# Editing a nanobody against human LAMTOR5

The target is human Ragulator complex protein LAMTOR5.

Target sequence: MEATLEQHLEDTMKNPSIVGVLCTDSQGLNLGCRGTLSDEHAGVISVLAQQAAKLTSDPTDIPVVCLESDNGNIMIQKHDGITVAVHKMAS

Starting nanobody, numbered sequentially along the chain: EVQLVESGGGLVQPGRSLTLSCAASGFTISDYYLGWYRQAPGKQRELVAAINDGGTAYADSVKGRFTISRDNAKNSIYLQMNSLRPEDTALYYCAAIYKYSINSRYWGQGTQVTVSS

Folding the sequences together gives this model.
């Protein structure tokens, strides 16, 4: 059986410290999500990643955006034109 | 309506064991991501252990000594704490995060664990 984006999202959620995951394309389209992250978050997550990329002069130096709160953190990064956000329980 | 009640804390000597329990009411724990946190005075709250259908995860400081478990029939989660050390002294909380909302997390009141010689 061939692995799909949906299967990769399911595998990611097997880590008990991960409570949400979301993937968007370069236009902010929700490609898939699980857990605490949903379709309504796709646009803002994509914009955050795009704006963060403007802080580097090297297009190969892709930043990671980390949002820390009492509910854990959200880690956002682009990977080959796809933006991935992960919500972890640990702060 | 939603409630998490921790119990099992106490004062113990180093090297001893305690079992913490967390009874949930008002919701079914299978709909939630579950974990134990602790907070020592003057420190940030830290995740100690988490559990879901895929397994368990632990903070490095407690690996090999602490074990998280759950009993869906009793709607409860547990933390077995072995080989306790003074640095494990903290207020221990269980937490439940609703699987479908980023901001729906519930805490218990906490149970104090004090490890002192």
């Amino acid at each position: 059986m061939e692995a799909t984006l949906e299967q990769h999202l399911e595998d990611t959620m097997k880590n008990p410290s991960i409570v949400g995951v979301l993937c968007t394309d370069s236009q902010g389209l929700n490609l898939g999500c699980r857990g605490t992250l949903s379709d309504e978050h796709a646009g803002v997550i994509s914009v955050l990643a795009q704006q963060a990329a403007k802080l580097t002069s090297d297009p190969t130096d892709i930043p990671v955006v980390c949002l820390e709160s009492d509910n854990g953190n959200i880690m956002i990064q682009k990977h080959d034109g796809i933006t991935v956000a992960v919500h972890k329980m640990a702060s | 309506e939603v409630q998490l009640v921790e119990s099992g804390g106490g004062l113990v000597q180093p090297g001893r064991s305690l079992t913490l329990s967390c009874a949930a009411s008002g919701f079914t724990i299978s709909d939630y991501y579950l974990g134990w946190y602790r907070q020592a005075p003057g420190k940030q709250r830290e995740l100690v252990a988490a559990i879901n259908d895929g397994g368990t995860a632990y903070a490095d400081s407690v690996k090999g000594r602490f074990t998280i478990s759950r009993d869906n029939a009793k709607n409860s989660i547990y933390l077995q704490m072995n080989s306790l050390r003074p640095e494990d002294t903290a207020l221990y909380y269980c937490a439940a995060i609703y699987k479908y909302s980023i901001n729906s997390r519930y805490w218990g009141q906490g149970t104090q664990v004090t490890v002192s010689s």

All structures and binding effects described here are computed predictions that only experiments could confirm.

## Trial 1: I29->L/R105->A

Binder I29 in CDR1 becomes its isomer leucine, and R105 in CDR3 is cut back to alanine. The starting design has no reliable placement on the target, so neither residue has assignable contacts. The predicted effect is negative, and the start remains the incumbent, the best design so far. The variant's placement is also uncertain, leaving the loss unexplained.

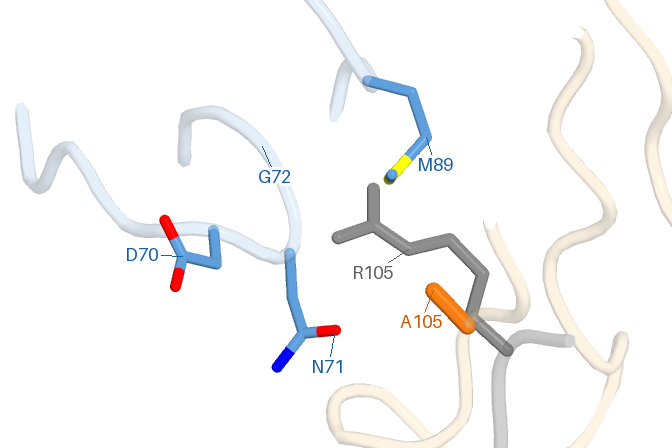
Binder edit R105->A is shown with the old side chain in gray, the new one in orange, and target D70, N71, G72 and M89 in blue. Each close-up shows one of several predicted models, with close polar atoms joined by dashes; the text follows the consensus of the predictions, so the two can differ.

## Trial 2: Y33->L/R105->K

Leucine replaces the aromatic binder Y33 in CDR1, while lysine keeps the positive charge at position 105. Neither old residue has a known partner. The variant underperforms in silico and is dropped. Its binding mode is unresolved, and the cost cannot be traced to either edit.

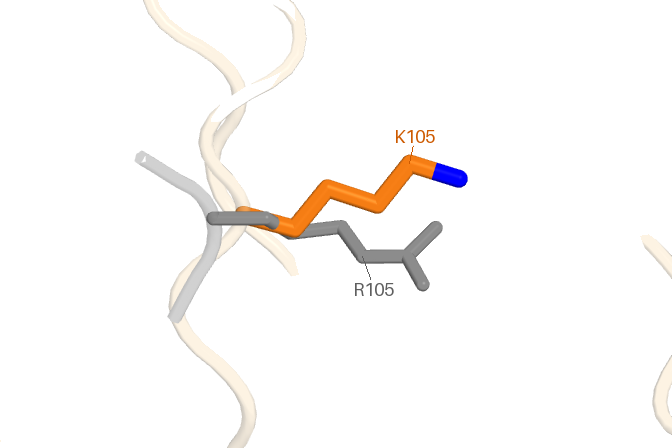
R105->K is shown with the old binder laid onto the new pose and no target residue near enough to draw.

## Trial 3: Y33->F/R105->S

Binder Y33 loses its hydroxyl but keeps its ring, and R105 becomes a small, polar serine. The original contacts are again unknown. Together the edits have a negative predicted effect, so the incumbent stands. No dependable interface emerges to suggest why.

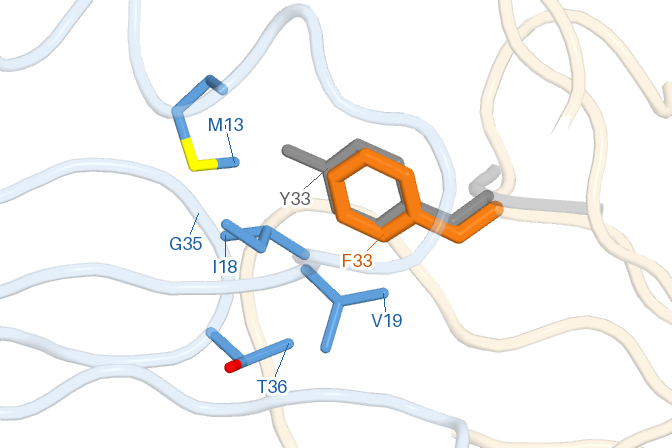
Y33->F is shown with target M13, I18, V19, G35 and T36.

## Trial 4: T56->M

Binder T56 in CDR2, whose contacts are undefined, becomes a longer, more hydrophobic methionine. The predicted effect is about neutral, and the edit is not kept. The extra nonpolar surface does not settle the nanobody on the target.

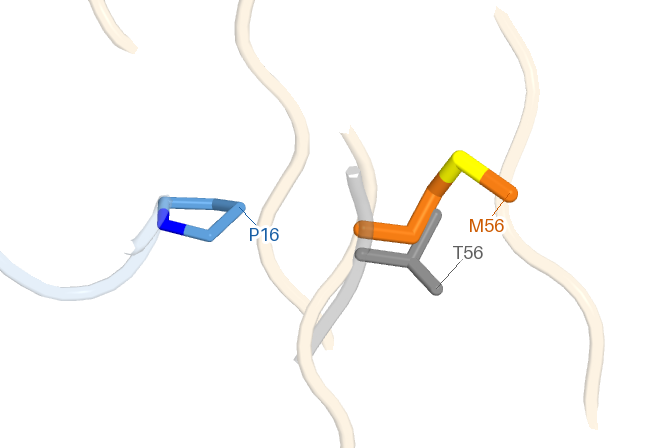
T56->M is shown with target P16.

## Trial 5: K99->E/S101->N

In binder CDR3, the charge of K99 is reversed and the hydroxyl of S101 gives way to an amide. What either residue touched is uncertain. This pair underperforms the incumbent in silico and is discarded. With the complex still poorly defined, there is no basis for blaming a particular charge repulsion.

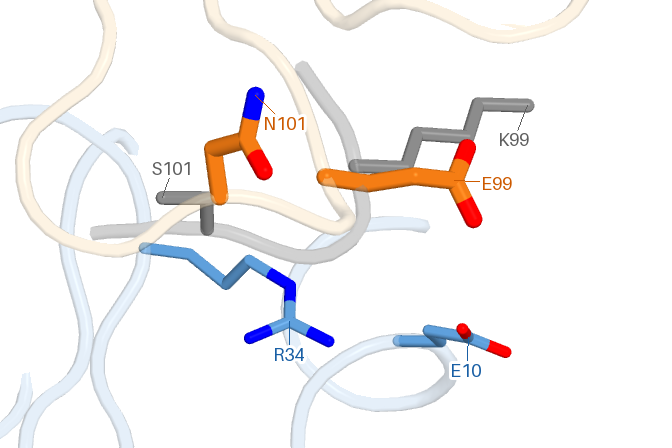
K99->E/S101->N is shown with target E10 and R34, the old binder laid onto the new pose.

## Trial 6: Y33->W/I51->L

Binder Y33 grows to tryptophan, and I51 in CDR2 changes its branching to become leucine. Neither has established contacts. The predicted effect is negative, and both edits are dropped. The variant cannot be placed well enough to say whether the larger ring crowds the target.

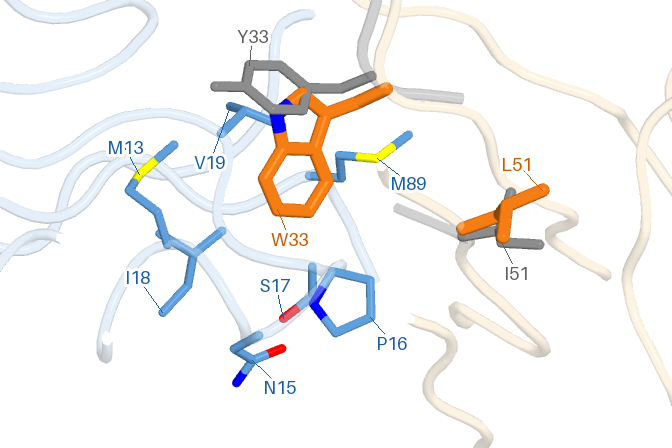
Y33->W/I51->L is shown with target residues including M13, P16, V19 and M89.

## Trial 7: A50->I/Y98->L

Branched aliphatic side chains replace the small binder A50 in CDR2 and the aromatic Y98 in CDR3, both without assigned partners. In silico, the variant underperforms the start, which is retained. Its orientation is too uncertain to offer a structural reason.

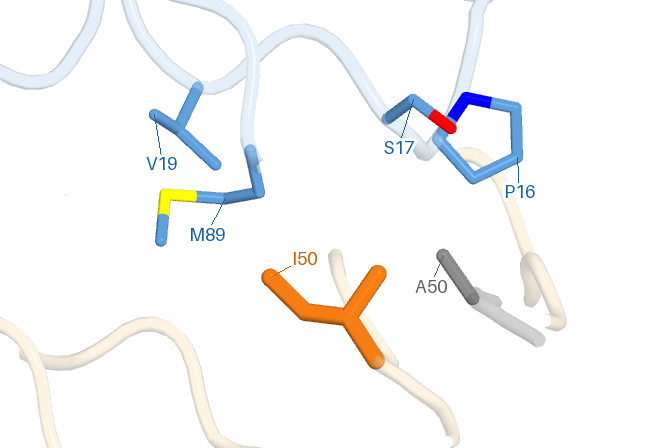
A50->I is shown with target P16, S17, V19 and M89.

## Trial 8: I102->L/S104->V

Binder I102 becomes leucine and the nearby S104 becomes valine, making CDR3 somewhat more hydrophobic. Their earlier contacts are unknown. The variant roughly matches the incumbent in silico and is not adopted. It too lacks a well-defined binding mode.

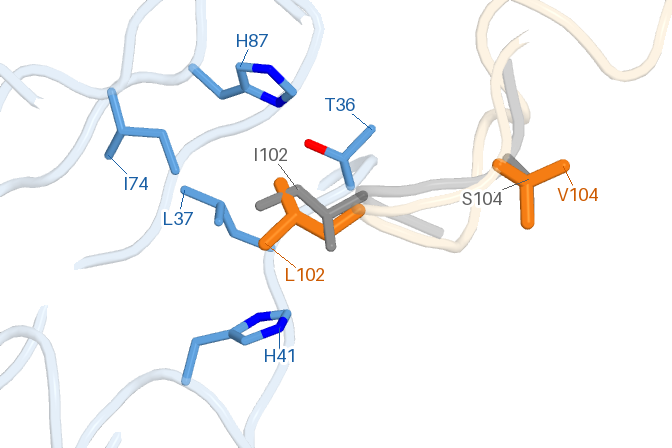
I102->L/S104->V is shown with target T36, L37, H41, I74 and H87.

## Trial 9: G55->M

Binder G55 in CDR2, with no identifiable partner, acquires a methionine side chain. The predicted effect is negative, so glycine stays. Glycine allows turn geometries that other residues disfavor, and losing that freedom may matter, but no trustworthy complex is available to support the idea.

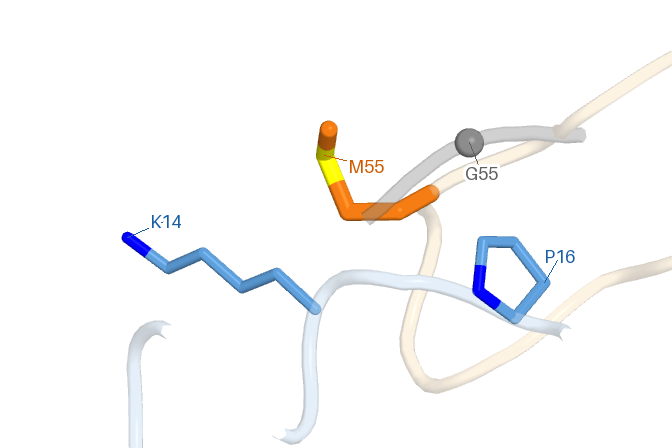
G55->M is shown with target K14 and P16.

## Trial 10: N52->T/R105->M

Threonine replaces binder N52 in CDR2, and uncharged methionine replaces R105. Contacts cannot be assigned to either original residue. The predicted effect is roughly neutral, and the start remains the incumbent. The interface stays unresolved, and the edits could be individually harmless or could offset each other.

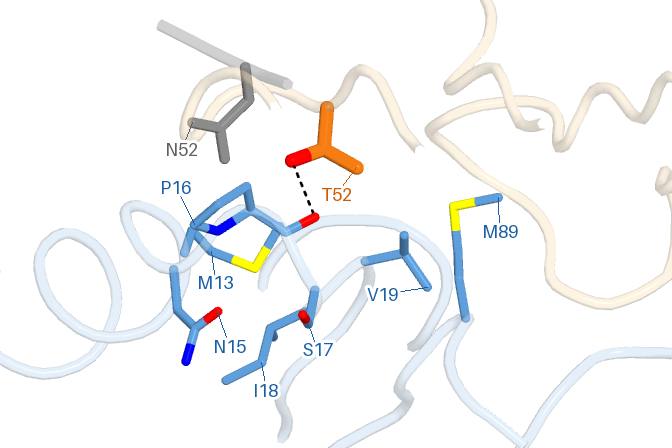
N52->T is shown with target residues including M13, N15, P16 and S17.

## Trial 11: Y33->F/G54->Y

Binder Y33 becomes phenylalanine, and G54 in CDR2 gains a tyrosine side chain. Neither old residue has defined contacts. The variant outperforms the start in silico and becomes the incumbent.

The nanobody now adopts a credible pose, with its F33 against target M13 and V19 and its Y54 against target K14. A nonpolar ring plausibly suits the hydrophobic patch, while tyrosine can lie along lysine's aliphatic stem. Y33->F also appears in the unfavorable pair of trial 3, but neither edit is tested alone, so the gain belongs to the combination.

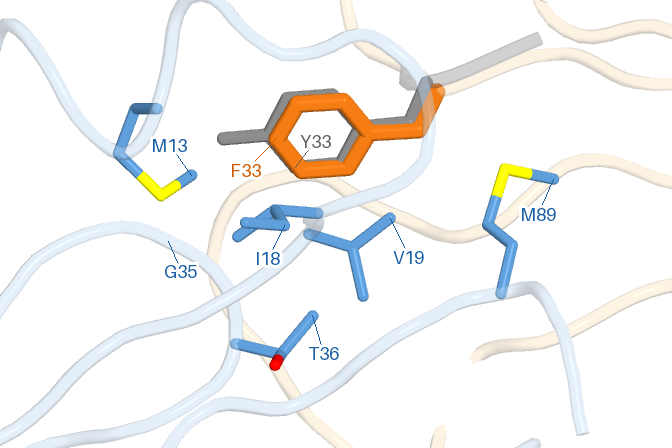
Y33->F is shown with target M13, I18, V19, G35, T36 and M89.

## Trial 12: I97->Y/R105->S

In CDR3, tyrosine replaces binder I97, which rests against target V19 and M89. Serine replaces binder R105, which hydrogen-bonds to the backbone of target D70 and N71 and lies against N71. The predicted effect is positive, and both edits are carried forward.

Binder Y97 keeps the contact with target M89, trades V19 for N71, and hydrogen-bonds to the A90 backbone. Binder S105 bonds to the target's D70 backbone and to N71. Elsewhere, binder Y37 shifts its packing and hydrogen bond from target M89 to A90, binder A50 gains target M89, and binder L47 loses target A90. Hydroxyl groups may suit this region's accessible backbone, although the two contributions cannot be separated. R105->S is also part of trial 3, so its value may depend on context.

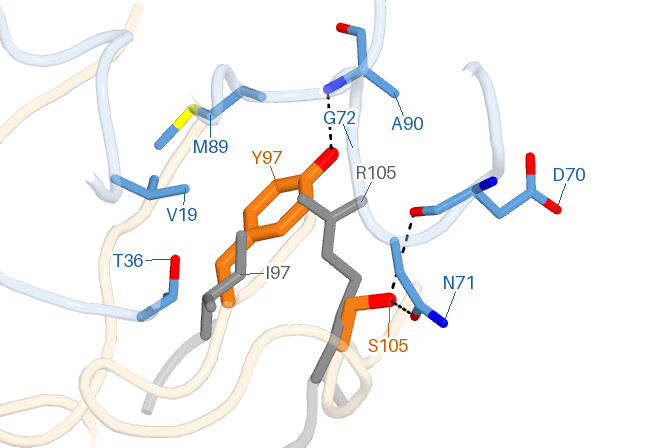
I97->Y/R105->S is shown with target residues including V19, D70, N71, M89 and A90.

## Trial 13: Y98->T

Binder Y98, which only grazes target T36, becomes a smaller, beta-branched threonine. The variant underperforms by a wide margin in silico and is rejected. It no longer has a reliable placement on the target. So faint a contact hardly explains this, and Y98 may instead support the shape of CDR3.

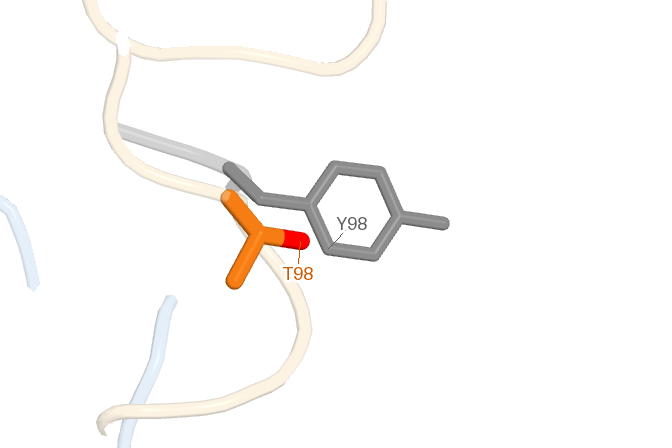
Y98->T is shown with no target residue close enough to draw.

## Trial 14: I102->P/S104->I

Proline replaces binder I102, which sits against target T36, L37, H41 and H87. Isoleucine replaces binder S104, which only brushes target N71. The pair outperforms in silico and joins the incumbent.

Binder P102 retains target T36, L37 and H41 but gives up H87, while binder I104 remains marginal to the interface. Between them, the backbone of N103 gains a hydrogen bond to target N71. Proline and beta-branched isoleucine both restrict backbone motion, so together they may hold the loop in a favorable shape.

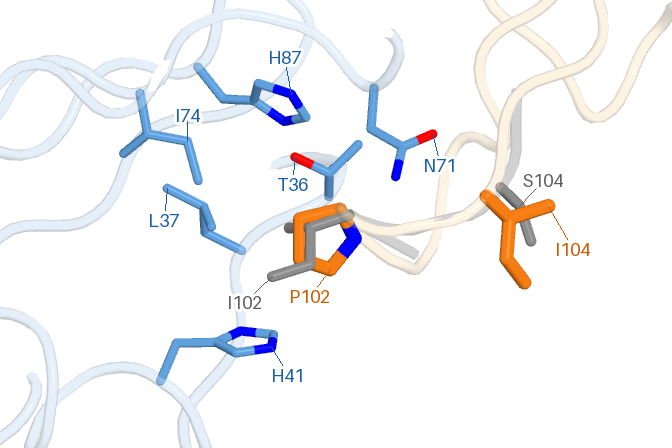
I102->P/S104->I is shown with target T36, L37, H41, N71, I74 and H87.

## Trial 15: N52->M/S105->H

Methionine replaces binder N52, which hydrogen-bonds to the backbone of target M13 and K14 and touches P16. Histidine replaces binder S105, which bonds to the target's D70 backbone and engages N71 through hydrogen bonds and packing. The predicted effect is strongly negative, and the incumbent is unchanged.

The binding mode becomes uncertain. Methionine cannot reproduce the amide's hydrogen bonds, and histidine may fit poorly in place of serine; either or both could be responsible.

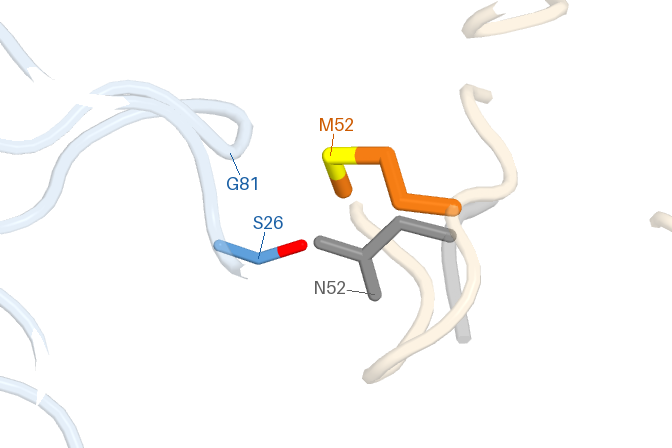
N52->M is shown with target S26 and G81, the old binder laid onto the new pose.

## Trial 16: I51->F/T56->N

Binder I51 becomes phenylalanine and T56 becomes asparagine. Both originals make only glancing contact with target P16. In silico the variant underperforms severely, and it is discarded.

The new residues remain peripheral, but other contacts change. Binder F33 loses target M13, and binder N52 and R45 lose their hydrogen bonds to the backbone of target K14 and S91, respectively. Binder Y54 gains contact with target M13. The edits may reshape CDR2 and so displace the residues that do engage the target.

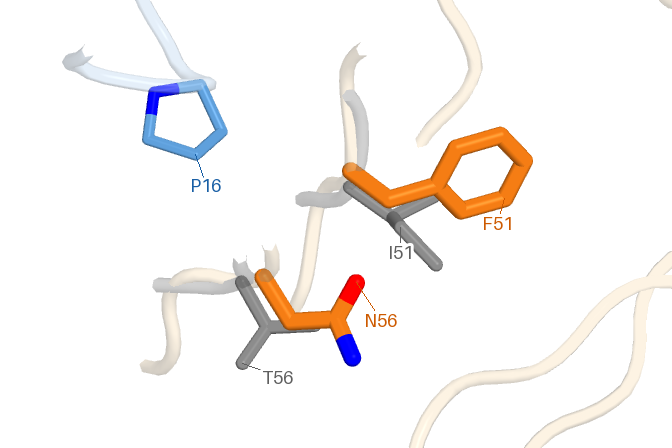
I51->F/T56->N is shown with target P16.

## Trial 17: A57->D

Binder A57 in CDR2, which lies against target P16, becomes negatively charged aspartate. The predicted effect is slightly positive, and the edit is kept. Binder D57 touches the same proline and adds no hydrogen bond or salt bridge to the target, so the contacts do not explain the small gain.

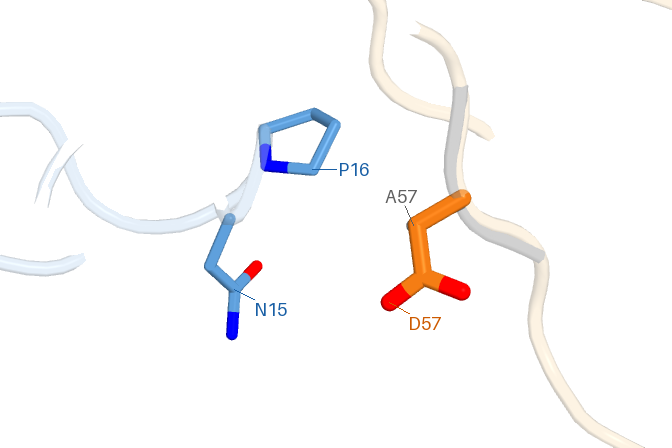
A57->D is shown with target N15 and P16.

## Trial 18: N52->I

Isoleucine replaces binder N52, whose amide bonds to the backbone of target M13 and K14 while the residue rests on P16. The variant underperforms by a large margin in silico, and asparagine is retained.

Binder I52 still touches target P16, but the hydrogen bonds are gone. Binder F33 exchanges target M13 for T36 and M89, binder L47 moves from target M89 to S91, and binder R45 loses its bond to the target's S91 backbone. This lone edit suggests that the amide helps align the interface in a way that hydrophobic bulk cannot. Trial 15 is consistent with that reading, while the neutral pair containing N52->T in trial 10 has no settled interface to disturb.

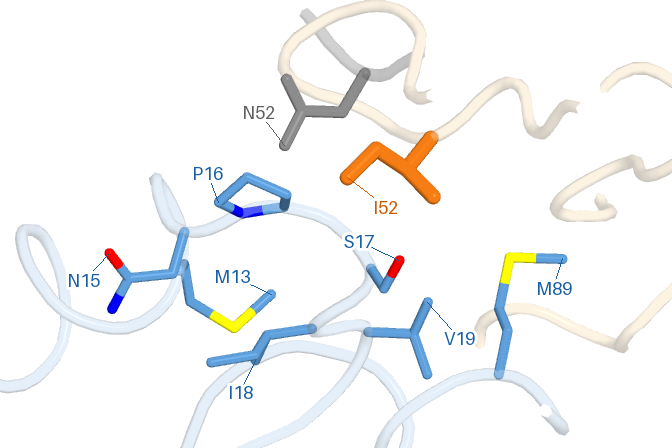
N52->I is shown with target residues including M13, P16, V19 and M89.

## Trial 19: L34->W/Y54->N

Tryptophan replaces binder L34 in CDR1, which scarcely reaches target M89. Asparagine replaces binder Y54, which lies along target K14 and, in the incumbent, also hydrogen-bonds to E10. The predicted effect is negative, and neither edit is kept.

Binder W34 makes no closer contact. Binder N54 still touches target K14 but lacks the bond to E10, and binder N52 loses its bond to the K14 backbone. Asparagine may be too short to reach the glutamate, although the bulk of tryptophan could also contribute.

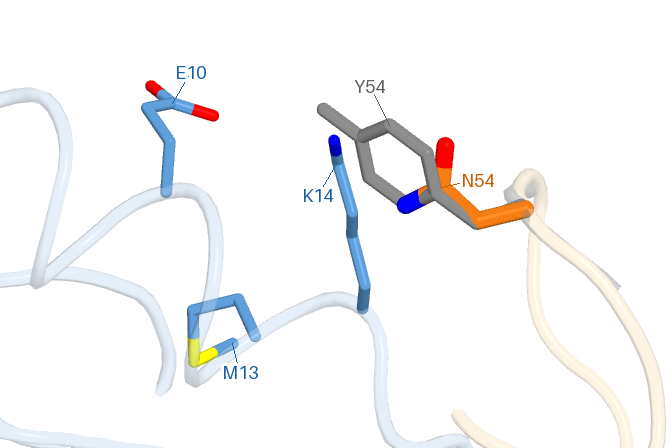
Y54->N is shown with target E10, M13 and K14.

## The best design

The best design overall comes from trial 17 and carries Y33->F/G54->Y/A57->D/I97->Y/I102->P/S104->I/R105->S. It far outperforms the start in silico, and its interface is predicted with confidence.

Final sequence: EVQLVESGGGLVQPGRSLTLSCAASGFTISDYFLGWYRQAPGKQRELVAAINDYGTDYADSVKGRFTISRDNAKNSIYLQMNSLRPEDTALYYCAAYYKYSPNISYWGQGTQVTVSS

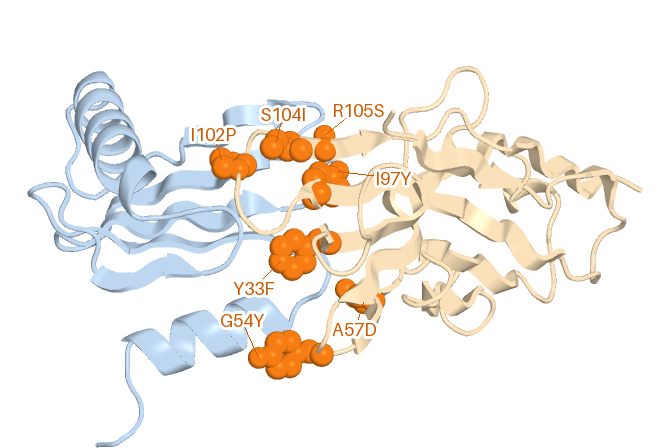
The whole final complex is shown with the target in pale blue, the binder in pale orange, and side chains that differ from the start as orange spheres.

## What LAMTOR5 wants from a binder

The predictions favor hydrophobic packing combined with hydrogen bonds to the target's backbone. Around target E10 to V19, this means a nonpolar ring at binder position 33, a small amide at 52 and a long, hydroxyl-bearing aromatic at 54. Aspartate is slightly preferred to alanine at binder position 57.

In CDR3, the favored residues are tyrosine at 97, spanning target N71, M89 and A90, and serine at 105, bonding to target D70 and N71. Proline at 102, paired with isoleucine at 104, covers target T36, L37 and H41. These preferences, like those at 33 and 54, rest on paired edits. The unedited framework also contributes: binder Y37, L47 and W107 collectively engage target D70, M89 and A90, and binder R45 forms a salt bridge with target D70.

The predictions argue against hydrophobic replacements for binder N52, against Y98->T, and against the pairs I51->F/T56->N and L34->W/Y54->N. They also favor caution with loop residues that make little contact themselves, since these may hold the contacting residues in place.